The binder, an antibody Fv, covers a helical surface of a Pseudomonas TetR family transcriptional regulator, where acidic side chains lie beside hydrophobic patches.

Target sequence: MAFDRTQQLEQALLAVIAAATKMGVSSDALCAEAVGGLMADRNWQWSLSEHKHGAADEIEEALTKYLLAGVAKSPPTYRESPLL

Starting design: VH: QVQLQESGAEVMKPGASVKISCKATGYIFRLHPMEWVKQRPGHGLEWIGEISLLLSYRYYNEKFKGKATFTADTSSNTAYMQLSSLTSEDSAVYYCARKDKLVLYWGQGTTLTVSS VL: DIELTQSPATLSVTPGDSVSLSCRASQSISDKLHWYQQKSHESPRLLIKYASTLESGIPSRFSGSGSGTDFTLSINSVETEDFGMYFCQQSSGRPFTFGGGTKLEIK

All structures and binding outcomes here are computational estimates, and none has been measured. HC and LC mark the binder's heavy and light chains, each numbered sequentially rather than by an antibody scheme; residues without a chain label are the target's. Each mutant is made from, and compared with, the baseline, the best design so far.

## Mutant 1

Do HC R30K, HC Y59P and LC S91Q together reduce binding?

Prediction: Yes, sharply. In the baseline, HC R30 forms a salt bridge with D28, HC Y59 rests against M39 and H53, and LC S91 grazes D57. The mutant has no reliable modelled pose. Proline may distort CDR-H2, but no single edit can be blamed.

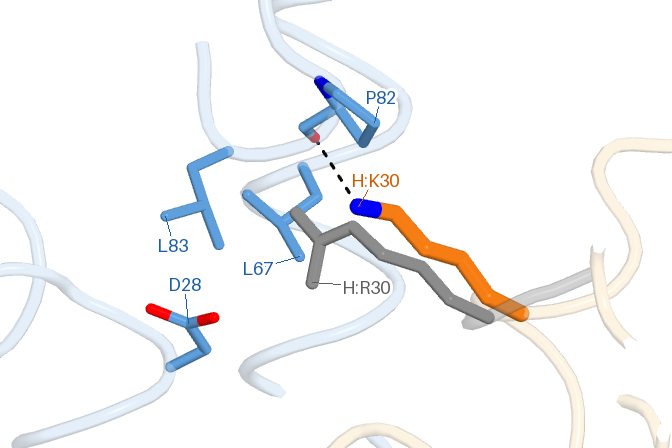
HC R30K near target D28 and L67, with the old side chain gray, the new one orange and target residues blue. Throughout, dashed lines are the polar contacts of just the one model drawn; the text follows the consensus of the predictions, so the two can differ.

## Mutant 2

Is the effect of HC L54K on affinity positive, negative or null?

Prediction: Positive. The CDR-H2 leucine lies against L63 and L67. Lysine keeps L63 and adds contacts with E60 and T64, including a salt bridge and a hydrogen bond, respectively. Its long stem and charged tip seem suited to this border between nonpolar and acidic surface. HC K99 loses its own E60 bridge, while HC L55 gains V35. This becomes the baseline.

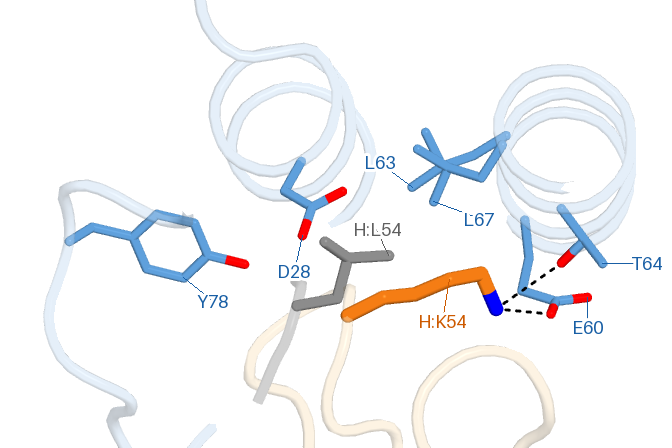
HC L54K among target E60, L63, T64 and L67.

## Mutant 3

Are HC Y57T and LC Y50E likely to harm binding?

Prediction: Yes, likely harmful. HC Y57 packs against M39 and LC Y50 brushes E61; neither replacement holds a contact, and the binder shifts. Lost aromatic packing or repulsion from E61 could be responsible.

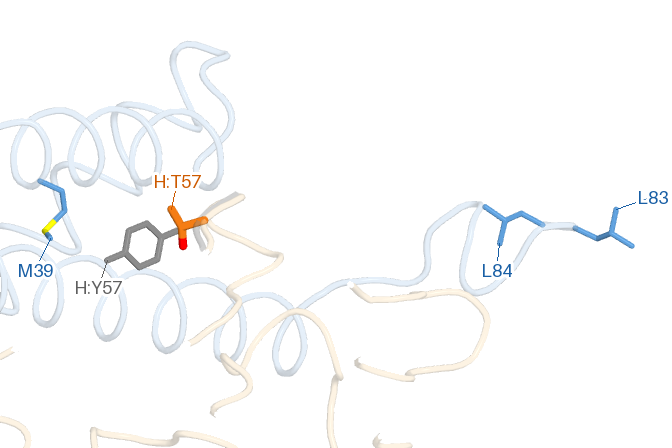
HC Y57T near target M39.

## Mutant 4

With HC L53T, HC Y59H and LC R94N, does the binder retain less affinity than the baseline?

Prediction: Yes, far less. HC L53 has no stable contact, but HC Y59 meets M39 and H53, and LC R94 lies against H53 while pairing with D57. Uncharged asparagine cannot supply that salt bridge, though without a dependable pose the cause stays uncertain.

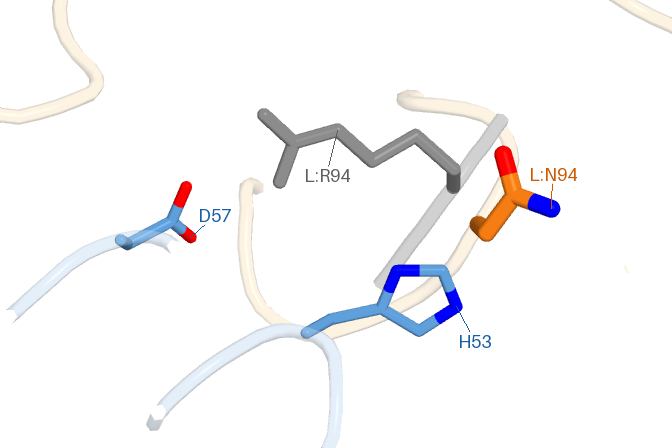
LC R94N beside target H53 and D57, overlaid on the earlier design's pose.

## Mutant 5

Is HC R30K alone worth pursuing for binding?

Prediction: No, it binds worse. Both residues bridge to D28 from CDR-H1, so the contacts do not explain the loss. Arginine's broader charged group may offer better geometry.

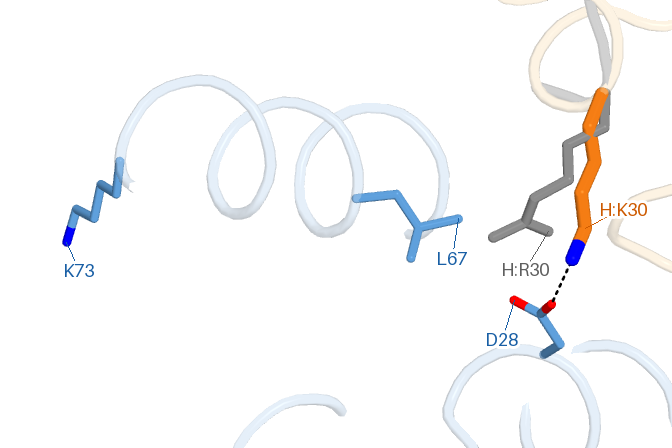
HC R30K beside target D28.

## Mutant 6

Does HC I51F reduce binding?

Prediction: No, binding holds. Neither side chain at this CDR-H2 position steadily touches the target. HC K101 picks up E61 without evident benefit, and the baseline stays.

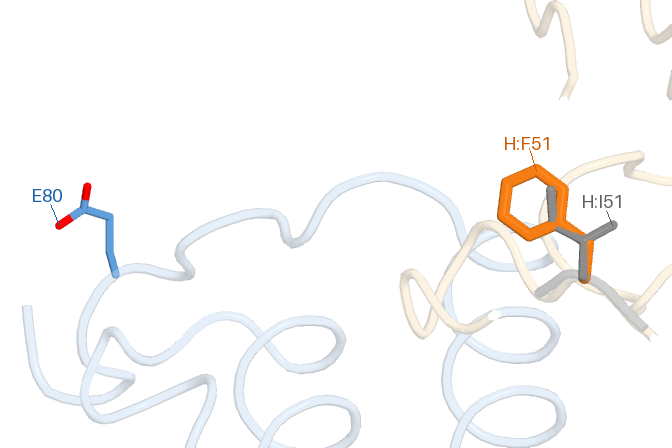
HC I51F with target E80.

## Mutant 7

Is the joint effect of HC L53D and LC G93L positive, negative or null?

Prediction: Essentially null. HC position 53 still has no steady partner. In CDR-L3, leucine packs against H53, which glycine only skims. LC R94 gains a backbone hydrogen bond to H53 and HC K101 meets E61, but HC Y59 loses H53, perhaps offsetting the gains. Neither edit is kept.

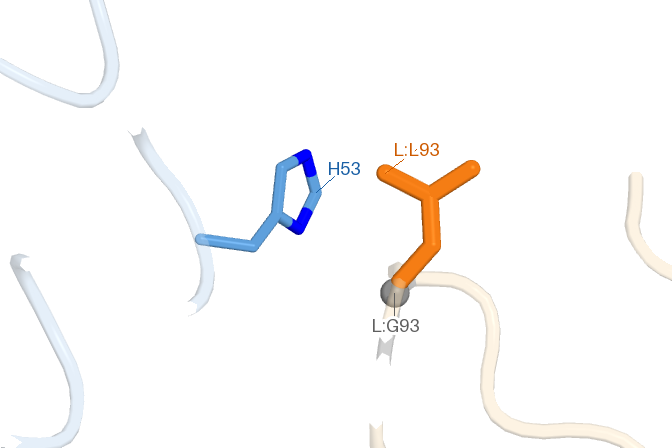
LC G93L beside target H53.

## Mutant 8

Is HC K54H likely to harm binding?

Prediction: Yes, likely harmful. Histidine keeps the packing against E60 and L63 and the T64 hydrogen bond, but gives up the E60 salt bridge and T64 packing. HC K99 regains E60 and HC L55 reaches L63, yet neither makes up the difference. Lysine's charge and reach probably matter here.

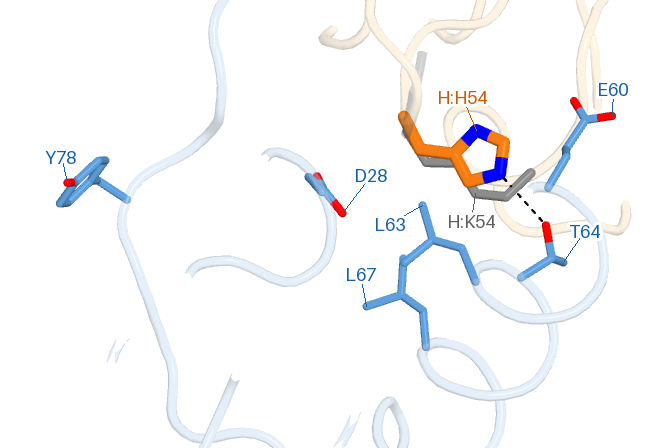
HC K54H among target E60, L63 and T64.

## Mutant 9

With LC K32Y and LC G93S, does the binder retain less affinity than the baseline?

Prediction: No, about the same. LC position 32 swaps a glancing contact with G54 for one with E58. The serine settles against H53, the pose moves, and LC R94 adds a backbone hydrogen bond to H53. These rearrangements are apparently not enough, and the baseline stays.

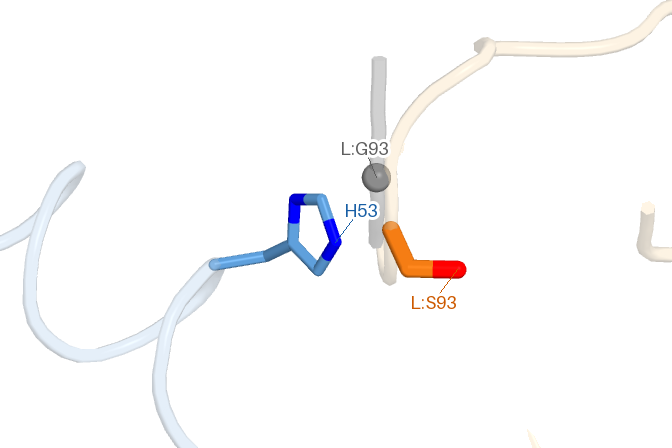
LC G93S beside target H53.

## Mutant 10

Is the mutant with HC K99R and LC S92R worth pursuing for binding?

Prediction: Yes, it binds better. In CDR-H3, lysine only grazes D57, whereas arginine bridges to E60 alongside HC K54. In CDR-L3, serine skims H53, whereas arginine hydrogen-bonds to the E50 backbone. Long cationic side chains plausibly suit this acidic stretch, though neither edit is tested alone. HC K101 gains E61, LC R94 gains its H53 backbone bond, and HC Y59 loses H53. Both edits enter the baseline.

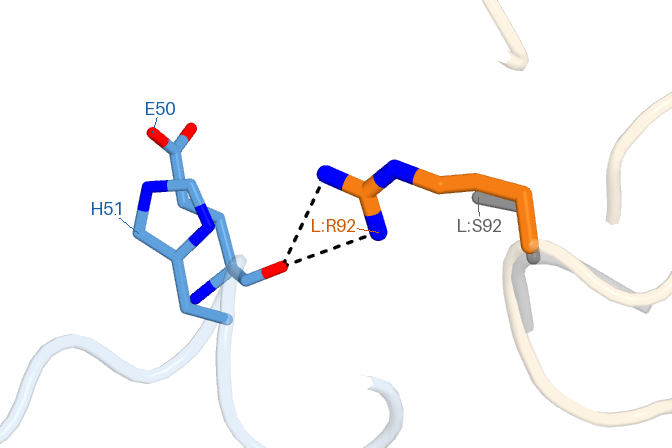
LC S92R beside target E50 and H51.

## Mutant 11

Do HC S56D, LC D31N and LC G93N together reduce binding?

Prediction: No, they increase it. The first two positions have no steady contact before or after. LC N93 packs against H53, and HC Y57 gains V35. Leucine and serine at LC position 93 also reach H53, in mutants with no predicted gain, so that contact alone is a doubtful explanation. All three edits carry forward.

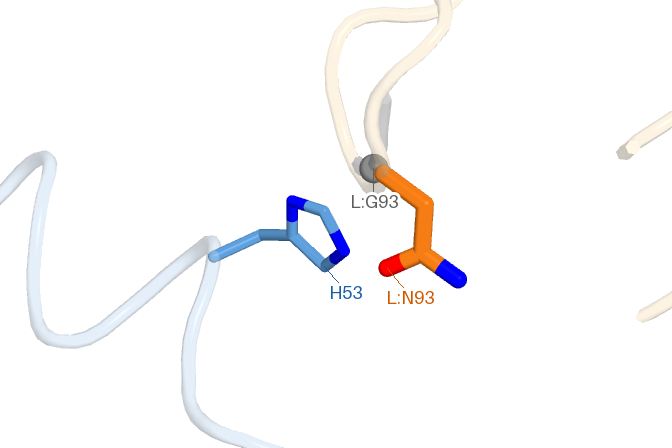
LC G93N beside target H53.

## Mutant 12

Is the joint effect of HC K54L and HC L55T positive, negative or null?

Prediction: Strongly negative. Leucine keeps only L63, losing the bonds to E60 and T64. Threonine trades C31, V35 and E60 for A32, and HC I28 lets go of V71. A new hydrogen bond from HC S52 to E60 does not compensate for what look like two weakened CDR-H2 anchors.

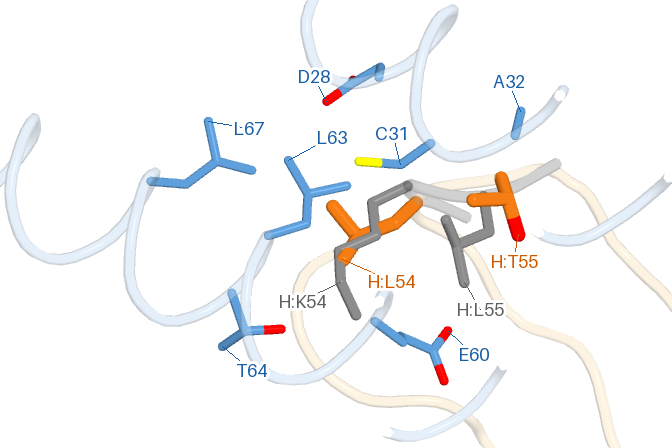
HC K54L and HC L55T among target C31, A32, E60, L63 and T64.

## Mutant 13

Are HC K54G and LC N93T likely to harm binding?

Prediction: Yes, likely very harmful. Glycine merely brushes D28 and L63, forfeiting lysine's bonds to E60 and T64. Threonine preserves the H53 packing, although LC R92 loses its E50 bond. HC L55 gains L63 and HC Y59 regains H53. Given the other substitutions at HC position 54, losing lysine is the likelier cause.

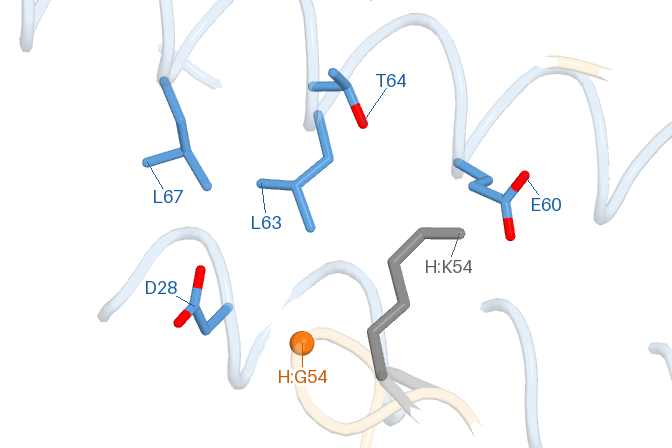
HC K54G near target D28, E60, L63 and T64.

## Mutant 14

With HC L31F and HC L55K, does the binder retain less affinity than the baseline?

Prediction: Yes, far less. In the baseline, HC L31 packs against L67 and L68 with a backbone hydrogen bond to T64, while HC L55 nestles against C31, V35 and E60. The mutant cannot be placed with confidence; crowding by the ring or burial of the charge might explain it.

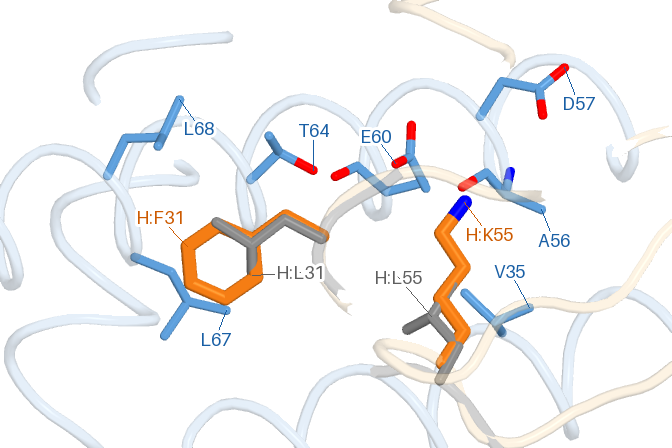
HC L31F and HC L55K near target V35, E60, L67 and L68, overlaid on the earlier design's pose.

## Mutant 15

Is HC P33R worth pursuing for binding?

Prediction: No, it binds worse. Arginine keeps proline's packing against E60 and adds salt bridges to D57 and E60. HC S52 bonds to E60 and HC L55 reaches A32, but HC L102 loses D57. Both acids already have cationic partners, so another may crowd them, and proline may help shape CDR-H1.

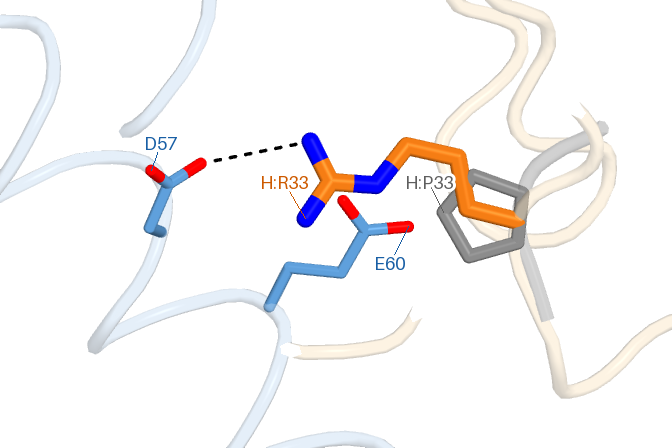
HC P33R beside target D57 and E60.

## Mutant 16

Does HC L31F alone reduce binding?

Prediction: No, binding holds. Phenylalanine preserves the contacts with T64, L67 and L68 and adds V71, without a clear gain, so it is not kept. This tolerance points to HC L55K, alone or in combination, as the trouble in mutant 14.

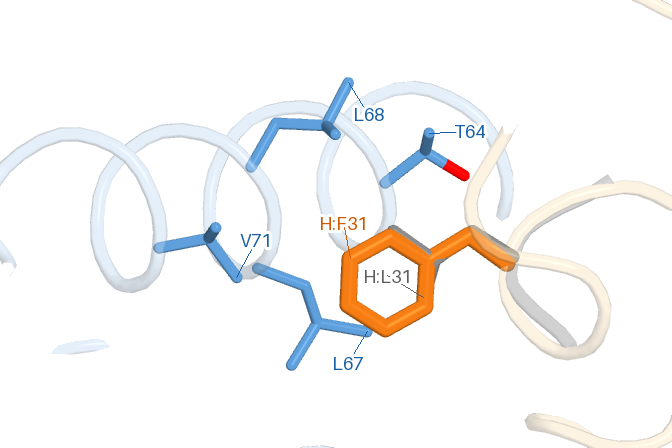
HC L31F among target T64, L67, L68 and V71.

## Mutant 17

Is the joint effect of HC R99Y and LC R92W positive, negative or null?

Prediction: Strongly negative. Tyrosine lies against E60 without a salt bridge, and tryptophan exchanges the E50 backbone bond for fleeting contacts with H51, H53 and G54. Aromatic bulk seems a poor substitute for charge here, though the two effects cannot be separated.

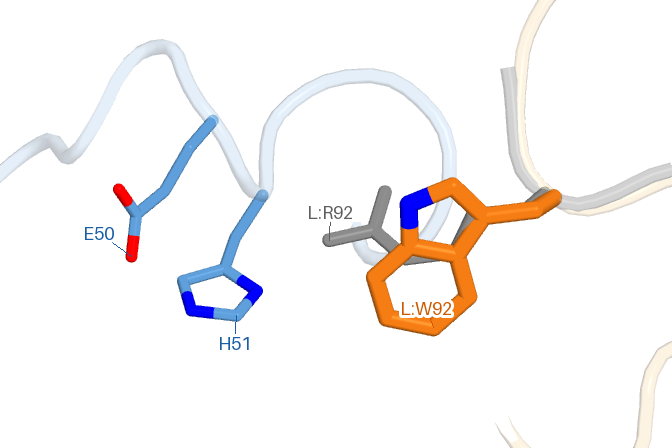
LC R92W beside target E50 and H51.

## What this target wants

The best design is mutant 11, predicted to bind far better than the start. It carries HC L54K, S56D and K99R with LC D31N, S92R and G93N.

Final design: VH: QVQLQESGAEVMKPGASVKISCKATGYIFRLHPMEWVKQRPGHGLEWIGEISLKLDYRYYNEKFKGKATFTADTSSNTAYMQLSSLTSEDSAVYYCARRDKLVLYWGQGTTLTVSS VL: DIELTQSPATLSVTPGDSVSLSCRASQSISNKLHWYQQKSHESPRLLIKYASTLESGIPSRFSGSGSGTDFTLSINSVETEDFGMYFCQQSRNRPFTFGGGTKLEIK

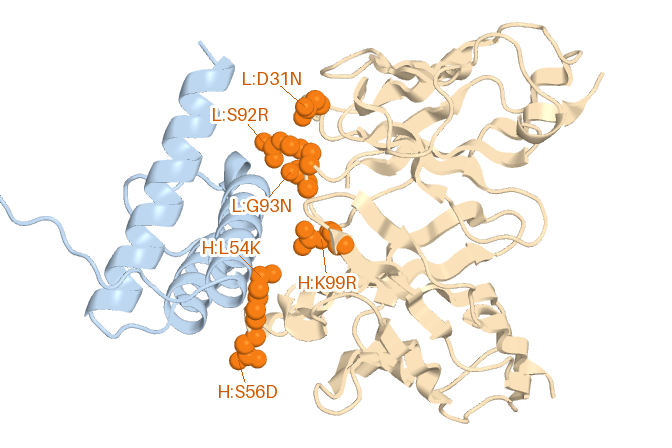
The whole final complex, with the target pale blue, the binder pale orange and side chains that differ from the start as orange spheres.

The predictions favor long, positive side chains at particular sites. HC K54, reaching E60 and T64, has the clearest support, and arginine beats lysine at HC position 30, opposite D28. HC R99 at E60, LC R92 at the E50 backbone and LC R94 at H53 and D57 are supported only by combined edits.

Elsewhere they favor nonpolar packing: leucine or phenylalanine at HC position 31 against L67 and L68, HC L55 against C31 and V35, and HC Y57 and Y59 over M39. HC I28 covers V71, while H53 accepts varied side chains from LC position 93.

The predictions argue against replacing HC K54, putting a polar or charged residue at HC position 55, or swapping the interface arginines for aromatics. They also favor keeping HC P33, where extra salt bridges accompany weaker modelled binding: a positive charge appears to help only where it fits.